A phenylalanine flanked by an arginine and a glutamate marked the middle of the binding site on the target, a SpoOB alpha-helical domain-containing protein from Clostridium. Aliphatic and aromatic side chains continued along the helices on either side.

Target sequence, possibly one domain of the protein: MEKVGLVIDSLRTQRHDFMNEIQVLYGYMQINKYEEALNYLKKISEENENISQLYSLGDKFLAYILENNIKNINKYGILLDIELEISSFNDIYFEDGFYKKRHLVNNIFNELKKDAEEIYVYLFENELGKSLLISNDEEVKDELDWIEEWDNIQVDIEKFYVYRYKWSGHIGYRIIFDKN

Starting minibinder, 65 residues: SEREELRAAIERLAAEMDELQDYILEKAEEALEGDEEAEEIVEEGAEEYYDLYKRFLELFMSYFS

Predicted starting complex, target first:
């Protein structure tokens, strides 16, 4: 039931985006602005590839949460840089307690989009477990080796561990959702 | 011409996508009420719609290239 609801919501969003995109593209076609149309198509295609990559994950609930946030930050002109180590992510982690987990991720994106020119999303696994990093700069990835120096953020979500990095304008959140 | 053929294909595919979306959304109401057959139709339809959307973008790429 919840999975079907997510699919329906995603379809309605796609329809809205489709209608907007087709109007823009038909406009370019009508006035023969081919270079502008190709640039627009490349932008759409790039976003589509990022979203398609998300839905290659075994966890459709996580994919849904990320897709919505990615589309939201795009409306603010914020650049997305995304890196997914997909081969290790065949299980479902975001279904149980979905609304709390979605709220956690949404709050992180909402904090970052206030001032960010770029948001970096990194889904990875290391010796501490399967993790999601969301930051305003890819350089925060380099600080993951020093996780014990990050702030531990208490969350009311079983088996989720949240750490926040904040230093010199760089902000990042690491969610460990399958701890080793 | 090649462009005229591409324009016609784009218009046909857009109509097909719109019809598929209407059908899926009609089945979504049944799925929300617990109809397992409708739920399968929605999930399979969503995958088909996504494939059509990718093809739609490819046709526009070809048209403007």
């Amino acid at each position: 039931m919840e999975k079907v609801g997510l699919v329906i919501d995603s379809l309605r969003t796609q329809r809205h985006d489709f209608m907007n995109e087709i109007q823009v593209l038909y406009g370019y076609m009508q006035i023969n602005k081919y270079e502008e149309a190709l640039n627009y198509l490349k932008k759409i295609s790039e976003e589509n590839e990022n979203i398609s990559q998300l839905y290659s994950l075994g966890d459709k609930f996580l994919a849904y949460i990320l897709e919505n946030n990615i589309k939201n930050i795009n409306k603010y002109g914020i650049l997305l840089d995304i890196e997914l180590e997909i081969s290790s992510f065949n299980d479902i982690y975001f279904e149980d307690g979905f609304y709390k987990k979605r709220h956690l991720v949404n709050n992180i994106f909402n904090e970052l989009k206030k001032d960010a020119e770029e948001i970096y999303v990194y889904l990875f696994e290391n010796e501490l477990g399967k993790s999601l990093l969301i930051s305003n700069d890819e350089e925060v990835k380099d600080e993951l080796d020093w996780i014990e120096e990050w702030d531990n953020i208490q969350v009311d979500i079983e088996k989720f561990y949240v750490y926040r990095y904040k230093w010199s304008g760089h902000i990042g959140y690491r969610i460990i959702f399958d701890k080793n | 011409s090649e462009r005229e053929e591409l324009r016609a294909a784009i218009e046909r595919l857009a109509a097909e996508m719109d019809e598929l979306q209407d059908y899926i959304l009609e089945k979504a109401e049944e799925a929300l009420e617990g109809d397992e057959e409708a739920e399968e139709i929605v999930e399979e339809g969503a995958e088909e719609y996504y494939d059509l959307y990718k093809r739609f973008l490819e046709l526009f790429m070809s048209y403007f290239s």

Nothing was measured in a laboratory: the structures were predicted, and each effect was judged by how the model scored the interface.

That phenylalanine, target Phe18, met binder Met17 from the first helix and Tyr53 and Phe56 from the second. At one end of the site, the binder covered target Val4, Ile8 and Leu11. At the other, binder Phe60 and Phe64 lay in a hydrophobic patch around target Leu25, Met29 and Leu41. Each mutant was made from, and compared with, the best design so far, called the template.

## A46Q

A46Q, in the second helix, gave a better predicted binder and was carried forward. The glutamine kept the alanine's contact with target Leu11. Elsewhere, binder Leu25 reached target Leu11, binder Leu57 reached target Ser45, and binder Leu32 took over from Glu39 against target Val4. The benefit may have come from a small resettling of both helices.

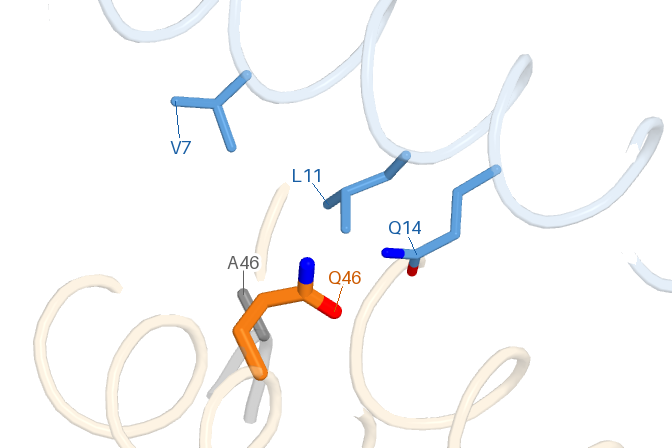
A46Q beside target Val7, Leu11 and Gln14, with the old side chain gray, the new one orange and target residues blue. Each close-up shows one of several predicted models, with close polar atoms joined by dashes; the discussion ignores those that don't recur across predictions.

## Q21Y and E39N

The mutant carrying Q21Y and E39N was predicted to bind worse and was dropped. Binder Tyr21 stayed against target Arg15 and added Leu11, while position 39 still only grazed target Val4. Despite some new contacts elsewhere, binder Asp22 lost its salt bridge to target Arg15, and binder Leu25 left target Leu11. The bulky ring may have displaced its neighbours, though neither substitution was tested alone.

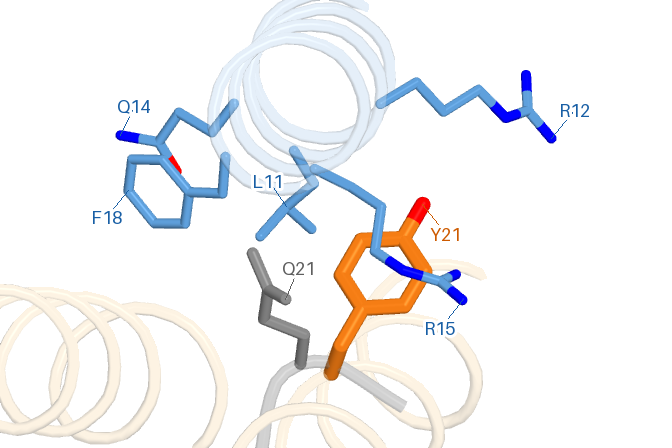
Q21Y with target Leu11, Arg12, Gln14, Arg15 and Phe18.

## L32Q

L32Q, late in the first helix, was about level by the score, so the template stayed. Glutamine lay against target Val4 and Ile8 as leucine had, its methylenes presumably covering enough of them.

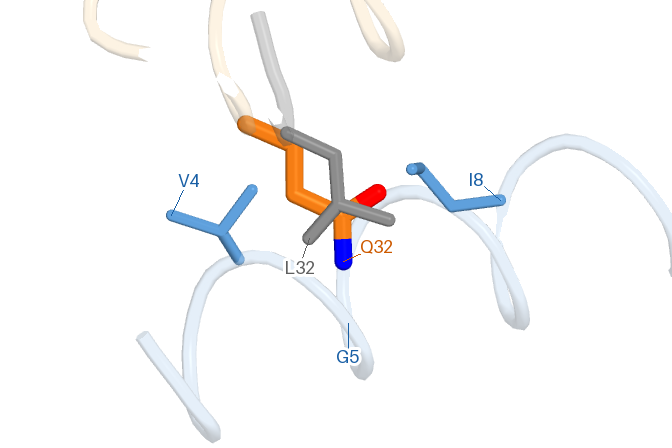
L32Q with target Val4, Gly5 and Ile8.

## I10H, A31M and M61L

Together, I10H, A31M and M61L made a far poorer predicted binder. In the template, binder Ile10 rested on target Tyr26, binder Ala31 brushed target Val4, and binder Met61 met target Leu41. The mutant could not be placed reliably, so its contacts offered no explanation and no single substitution could be blamed.

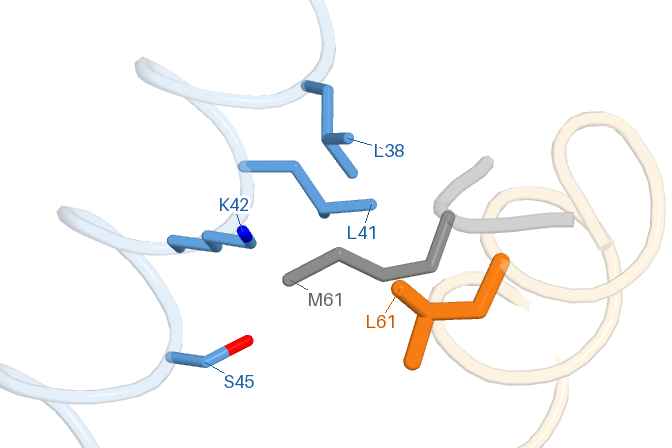
M61L with target Leu38, Leu41, Lys42 and Ser45.

## Y23F

Y23F left predicted binding essentially unchanged and was not kept. Neither ring made a consistent contact with the target from this first-helix position, so the hydroxyl probably had no role at the interface.

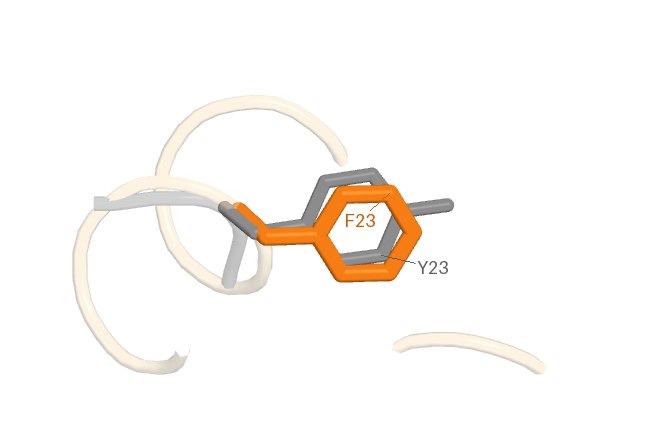
Y23F, with no target residue near enough to draw.

## L32I and F60D

The pairing of L32I and F60D was far inferior by the score, and the model found no dependable placement for it. Binder Phe60 had sat among target Leu25, Tyr26, Met29 and Leu41, where a carboxylate would lose water without finding a countercharge. That made F60D a likelier cause than the conservative change facing target Val4 and Ile8, although it was not isolated.

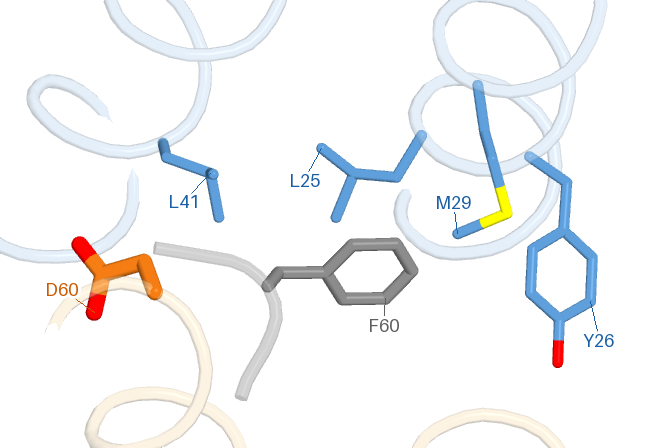
F60D laid onto the template's pose, with target Leu25, Tyr26, Met29 and Leu41.

## I24M, Y53K and F60A

With I24M, Y53K and F60A, the design was predicted to bind better and became the template. Binder Lys53 replaced the tyrosine's hydrogen bond to target Glu21 with a salt bridge, while still lying along target Phe18 and Asn48. Lysine suits such a spot, offering a hydrocarbon stem to the ring and a charged tip to the acid.

Binder Met24 kept the contact with target Leu11. Binder Ala60 retained target Leu25 and Leu41 but gave up Tyr26 and Met29, so the large ring was dispensable in this combination. Binder Glu43 gained a salt bridge to target Lys60, and binder Gln46 exchanged target Leu11 for a hydrogen bond to Gln14. The new polar pairs may have outweighed the lost packing, but the credit belonged to the set.

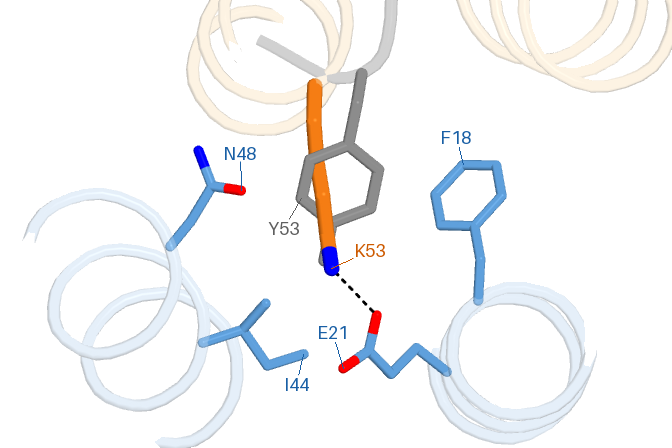
Y53K with target Phe18, Glu21, Ile44 and Asn48.

## F56N, A60E and S65P

F56N, A60E and S65P produced a much poorer predicted binder. Binder Phe56 had pressed against target Phe18 and Leu25, whereas asparagine only skimmed Phe18 and Ile22. Binder Glu60 hydrogen-bonded to target Tyr26 but brought a charge beside Leu41, and the terminal proline lost the serine's faint touch on target Leu38. Binder Arg3 and Arg7 also let go of target Tyr34 and Met29. Polar groups over the hydrophobic patch plausibly loosened this whole end.

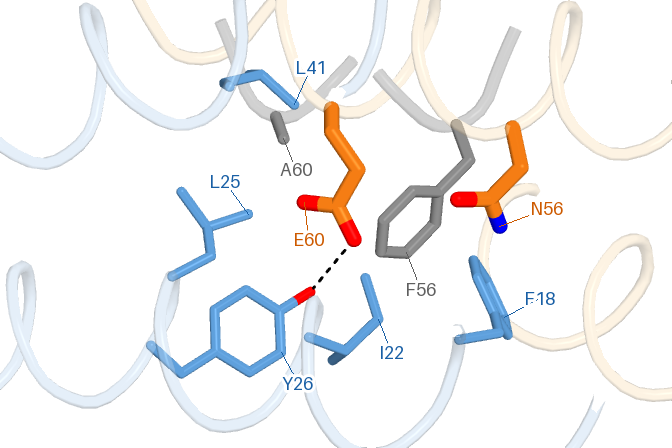
A60E and F56N with target Phe18, Ile22, Leu25, Tyr26 and Leu41.

## L32G

L32G scored much like the template and was not adopted. Glycine left target Ile8 and scarcely reached Val4. Binder Ala28 also lost target Ile8, and binder Glu29 its salt bridge to target Arg12, suggesting that these peripheral contacts contributed little.

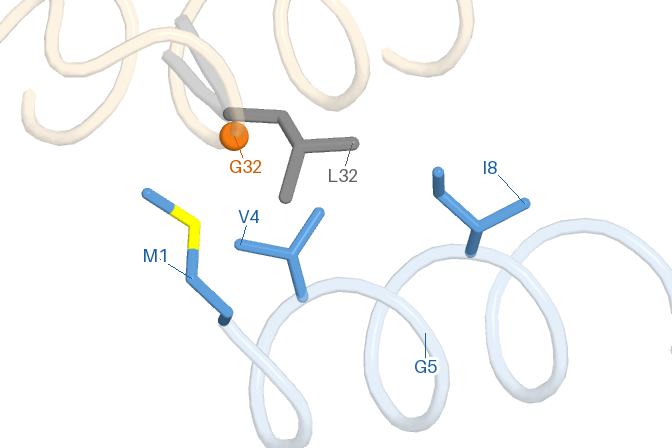
L32G with target Met1, Val4, Gly5 and Ile8.

## D18Q and Y50F

The D18Q and Y50F mutant was superior by the score, and both substitutions were carried forward. Binder position 18 traded a salt bridge with target Arg15 for contact with Phe18. Binder Phe50 lost the tyrosine's hydrogen bond to target Gln14, but kept the backbone hydrogen bond with target Asn48 and its seat on Ile51, Ser52 and Tyr55.

Along the first helix, binder Ile10, Glu11 and Ala14 gained contacts with target Met29, Tyr26 and Phe18, respectively. Closer packing of that helix may have repaid the lost polar bonds, though either substitution could have been responsible.

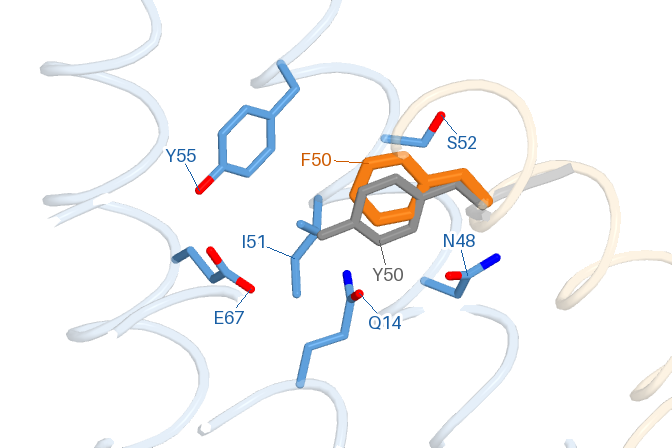
Y50F with target Gln14, Asn48, Ile51, Ser52 and Tyr55.

## R7T

R7T was predicted to bind about as well as the template, which was retained. The short threonine lost the arginine's contact with target Met29, and binder Glu11 slipped off target Tyr26. Other binder residues still covered that methionine, which may explain the tolerance.

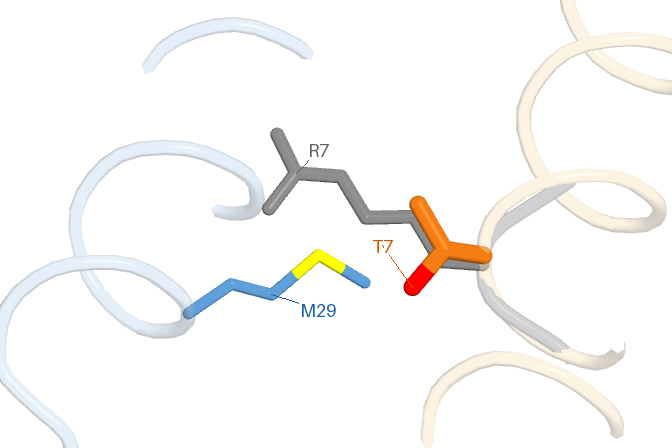
R7T with target Met29.

## L32E

L32E made no appreciable difference to the score, and leucine stayed. Glutamate held on to target Val4 and Ile8 but not Met1, and the bridge from binder Glu29 to target Arg12 disappeared. Like glutamine and glycine before it, it pointed to an undemanding position at the rim.

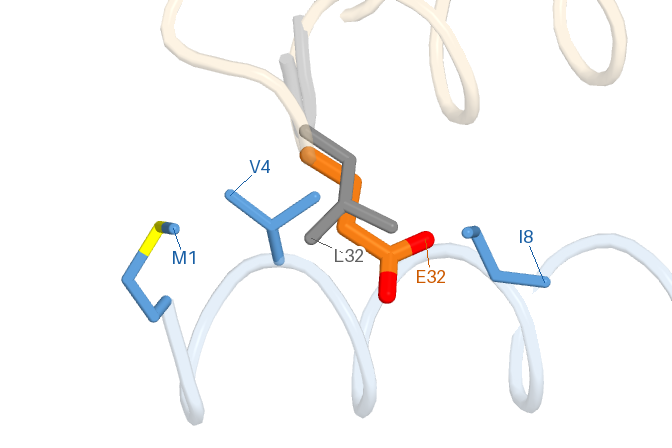
L32E with target Met1, Val4 and Ile8.

## E11Q

E11Q gave a comparable predicted binder and was set aside. Both side chains leaned on target Tyr26, so the contact apparently did not need a charge.

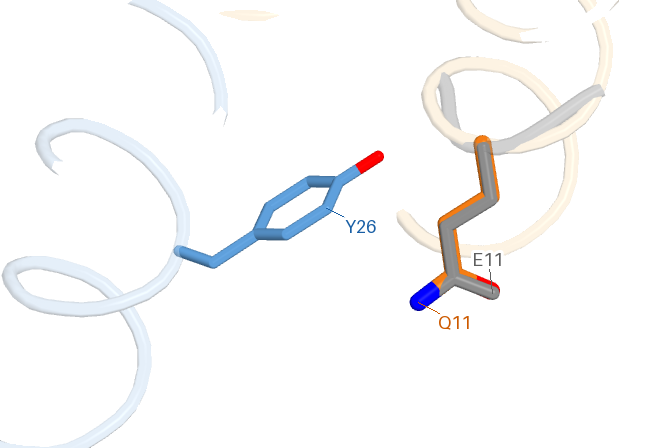
E11Q with target Tyr26.

## R3Q, A28L and Y49D

The combination of R3Q, A28L and Y49D was predicted to bind far worse. Binder Gln3 kept a hydrogen bond to target Tyr34 but lost the arginine's packing. Binder Leu28 pressed on target Val4, Val7 and Ile8, where alanine had made only glancing contact, and binder Asp49 hardly reached target Gln14, which the tyrosine had covered.

Binder Gln21 and Gln46 both lost their hydrogen bonds to target Gln14. The leucine may have wedged the helices apart, or removing the ring may have unsettled this polar cluster; the mutant could not distinguish the two.

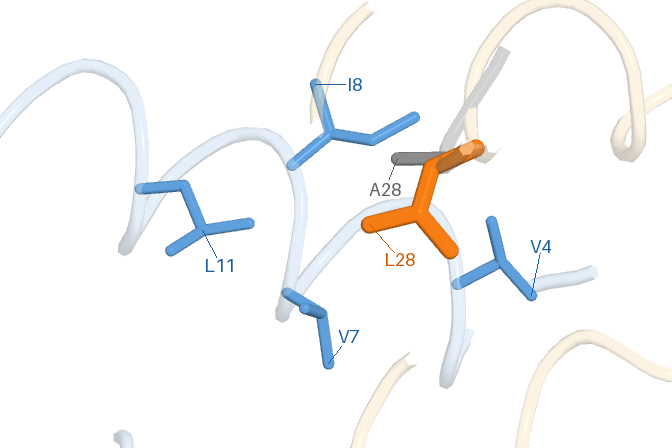
A28L with target Val4, Val7, Ile8 and Leu11.

## M61K

M61K was roughly equivalent by the score and was not kept. Lysine stayed against target Leu41 and exchanged Leu38 for a hydrogen bond to Ser45, while binder Ala60 and Phe64 lost target Leu25. The polar gain perhaps balanced the hydrophobic losses.

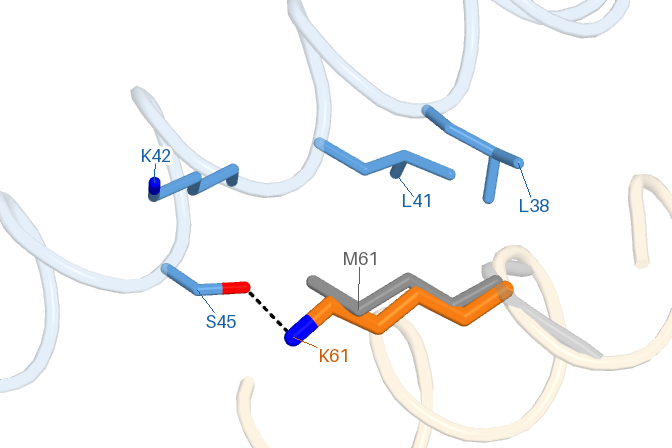
M61K with target Leu38, Leu41, Lys42 and Ser45.

## E11M and Y63F

E11M with Y63F left predicted binding about where it was, and the template stood. Binder Met11 did not maintain the contact with target Tyr26. Binder Phe63 lay on target Met29 just as tyrosine had, suggesting that the ring sufficed.

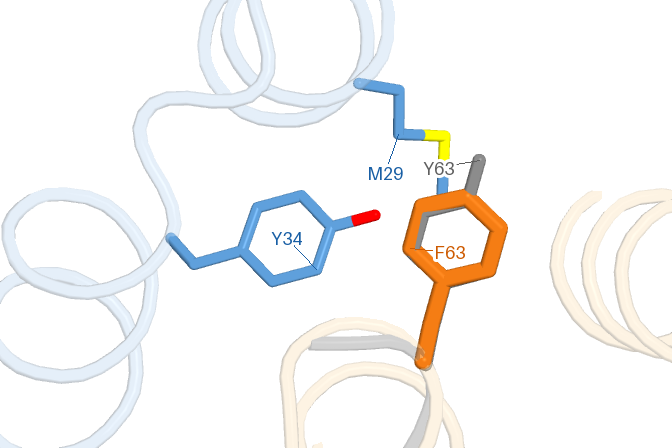
Y63F with target Met29 and Tyr34.

## The resulting design

The best design was the D18Q and Y50F mutant, which also carried A46Q, I24M, Y53K and F60A. It was a far better predicted binder than the starting design, with a confidently modelled interface.

Final sequence: SEREELRAAIERLAAEMQELQDYMLEKAEEALEGDEEAEEIVEEGQEEYFDLKKRFLELAMSYFS

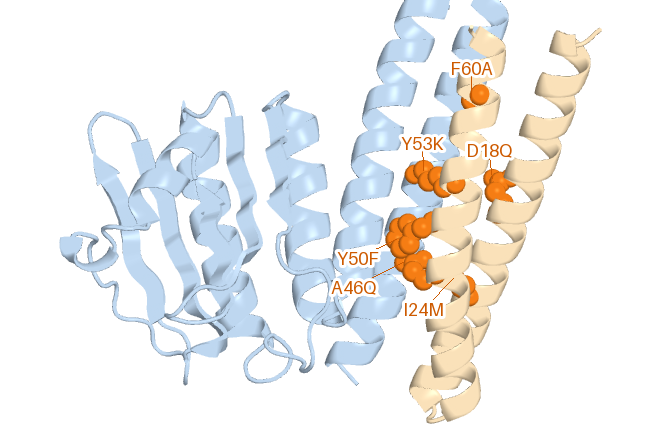
The final complex, with the target pale blue, the binder pale orange and side chains that differ from the start as orange spheres.

## What the predictions favored

The predictions favored a binder that surrounded target Phe18 with uncharged side chains, here Ala14, Met17, Gln18, Gln21 and Phe56. Hydrophobic cover extended both ways, with binder Met24 and Leu25 on target Leu11, binder Phe50 on target Ile51 and Tyr55, and binder Phe64, never varied, in the patch around target Met29 and Leu41. Matched polar partners lay alongside: binder Lys53 with target Glu21, binder Gln21, Gln46 and Tyr49 around target Gln14, and binder acids opposite target Arg15 and Lys60.

Binder positions 7, 11, 23, 32 and 63 tolerated change, and position 61 accepted lysine. What to avoid was less certain, because every poorer mutant carried several substitutions. The predictions leaned against acids at binder positions 49 and 60, a small polar residue at 56, and added bulk at 21 or 28. At position 60 they favored a nonpolar side chain, and alanine was enough.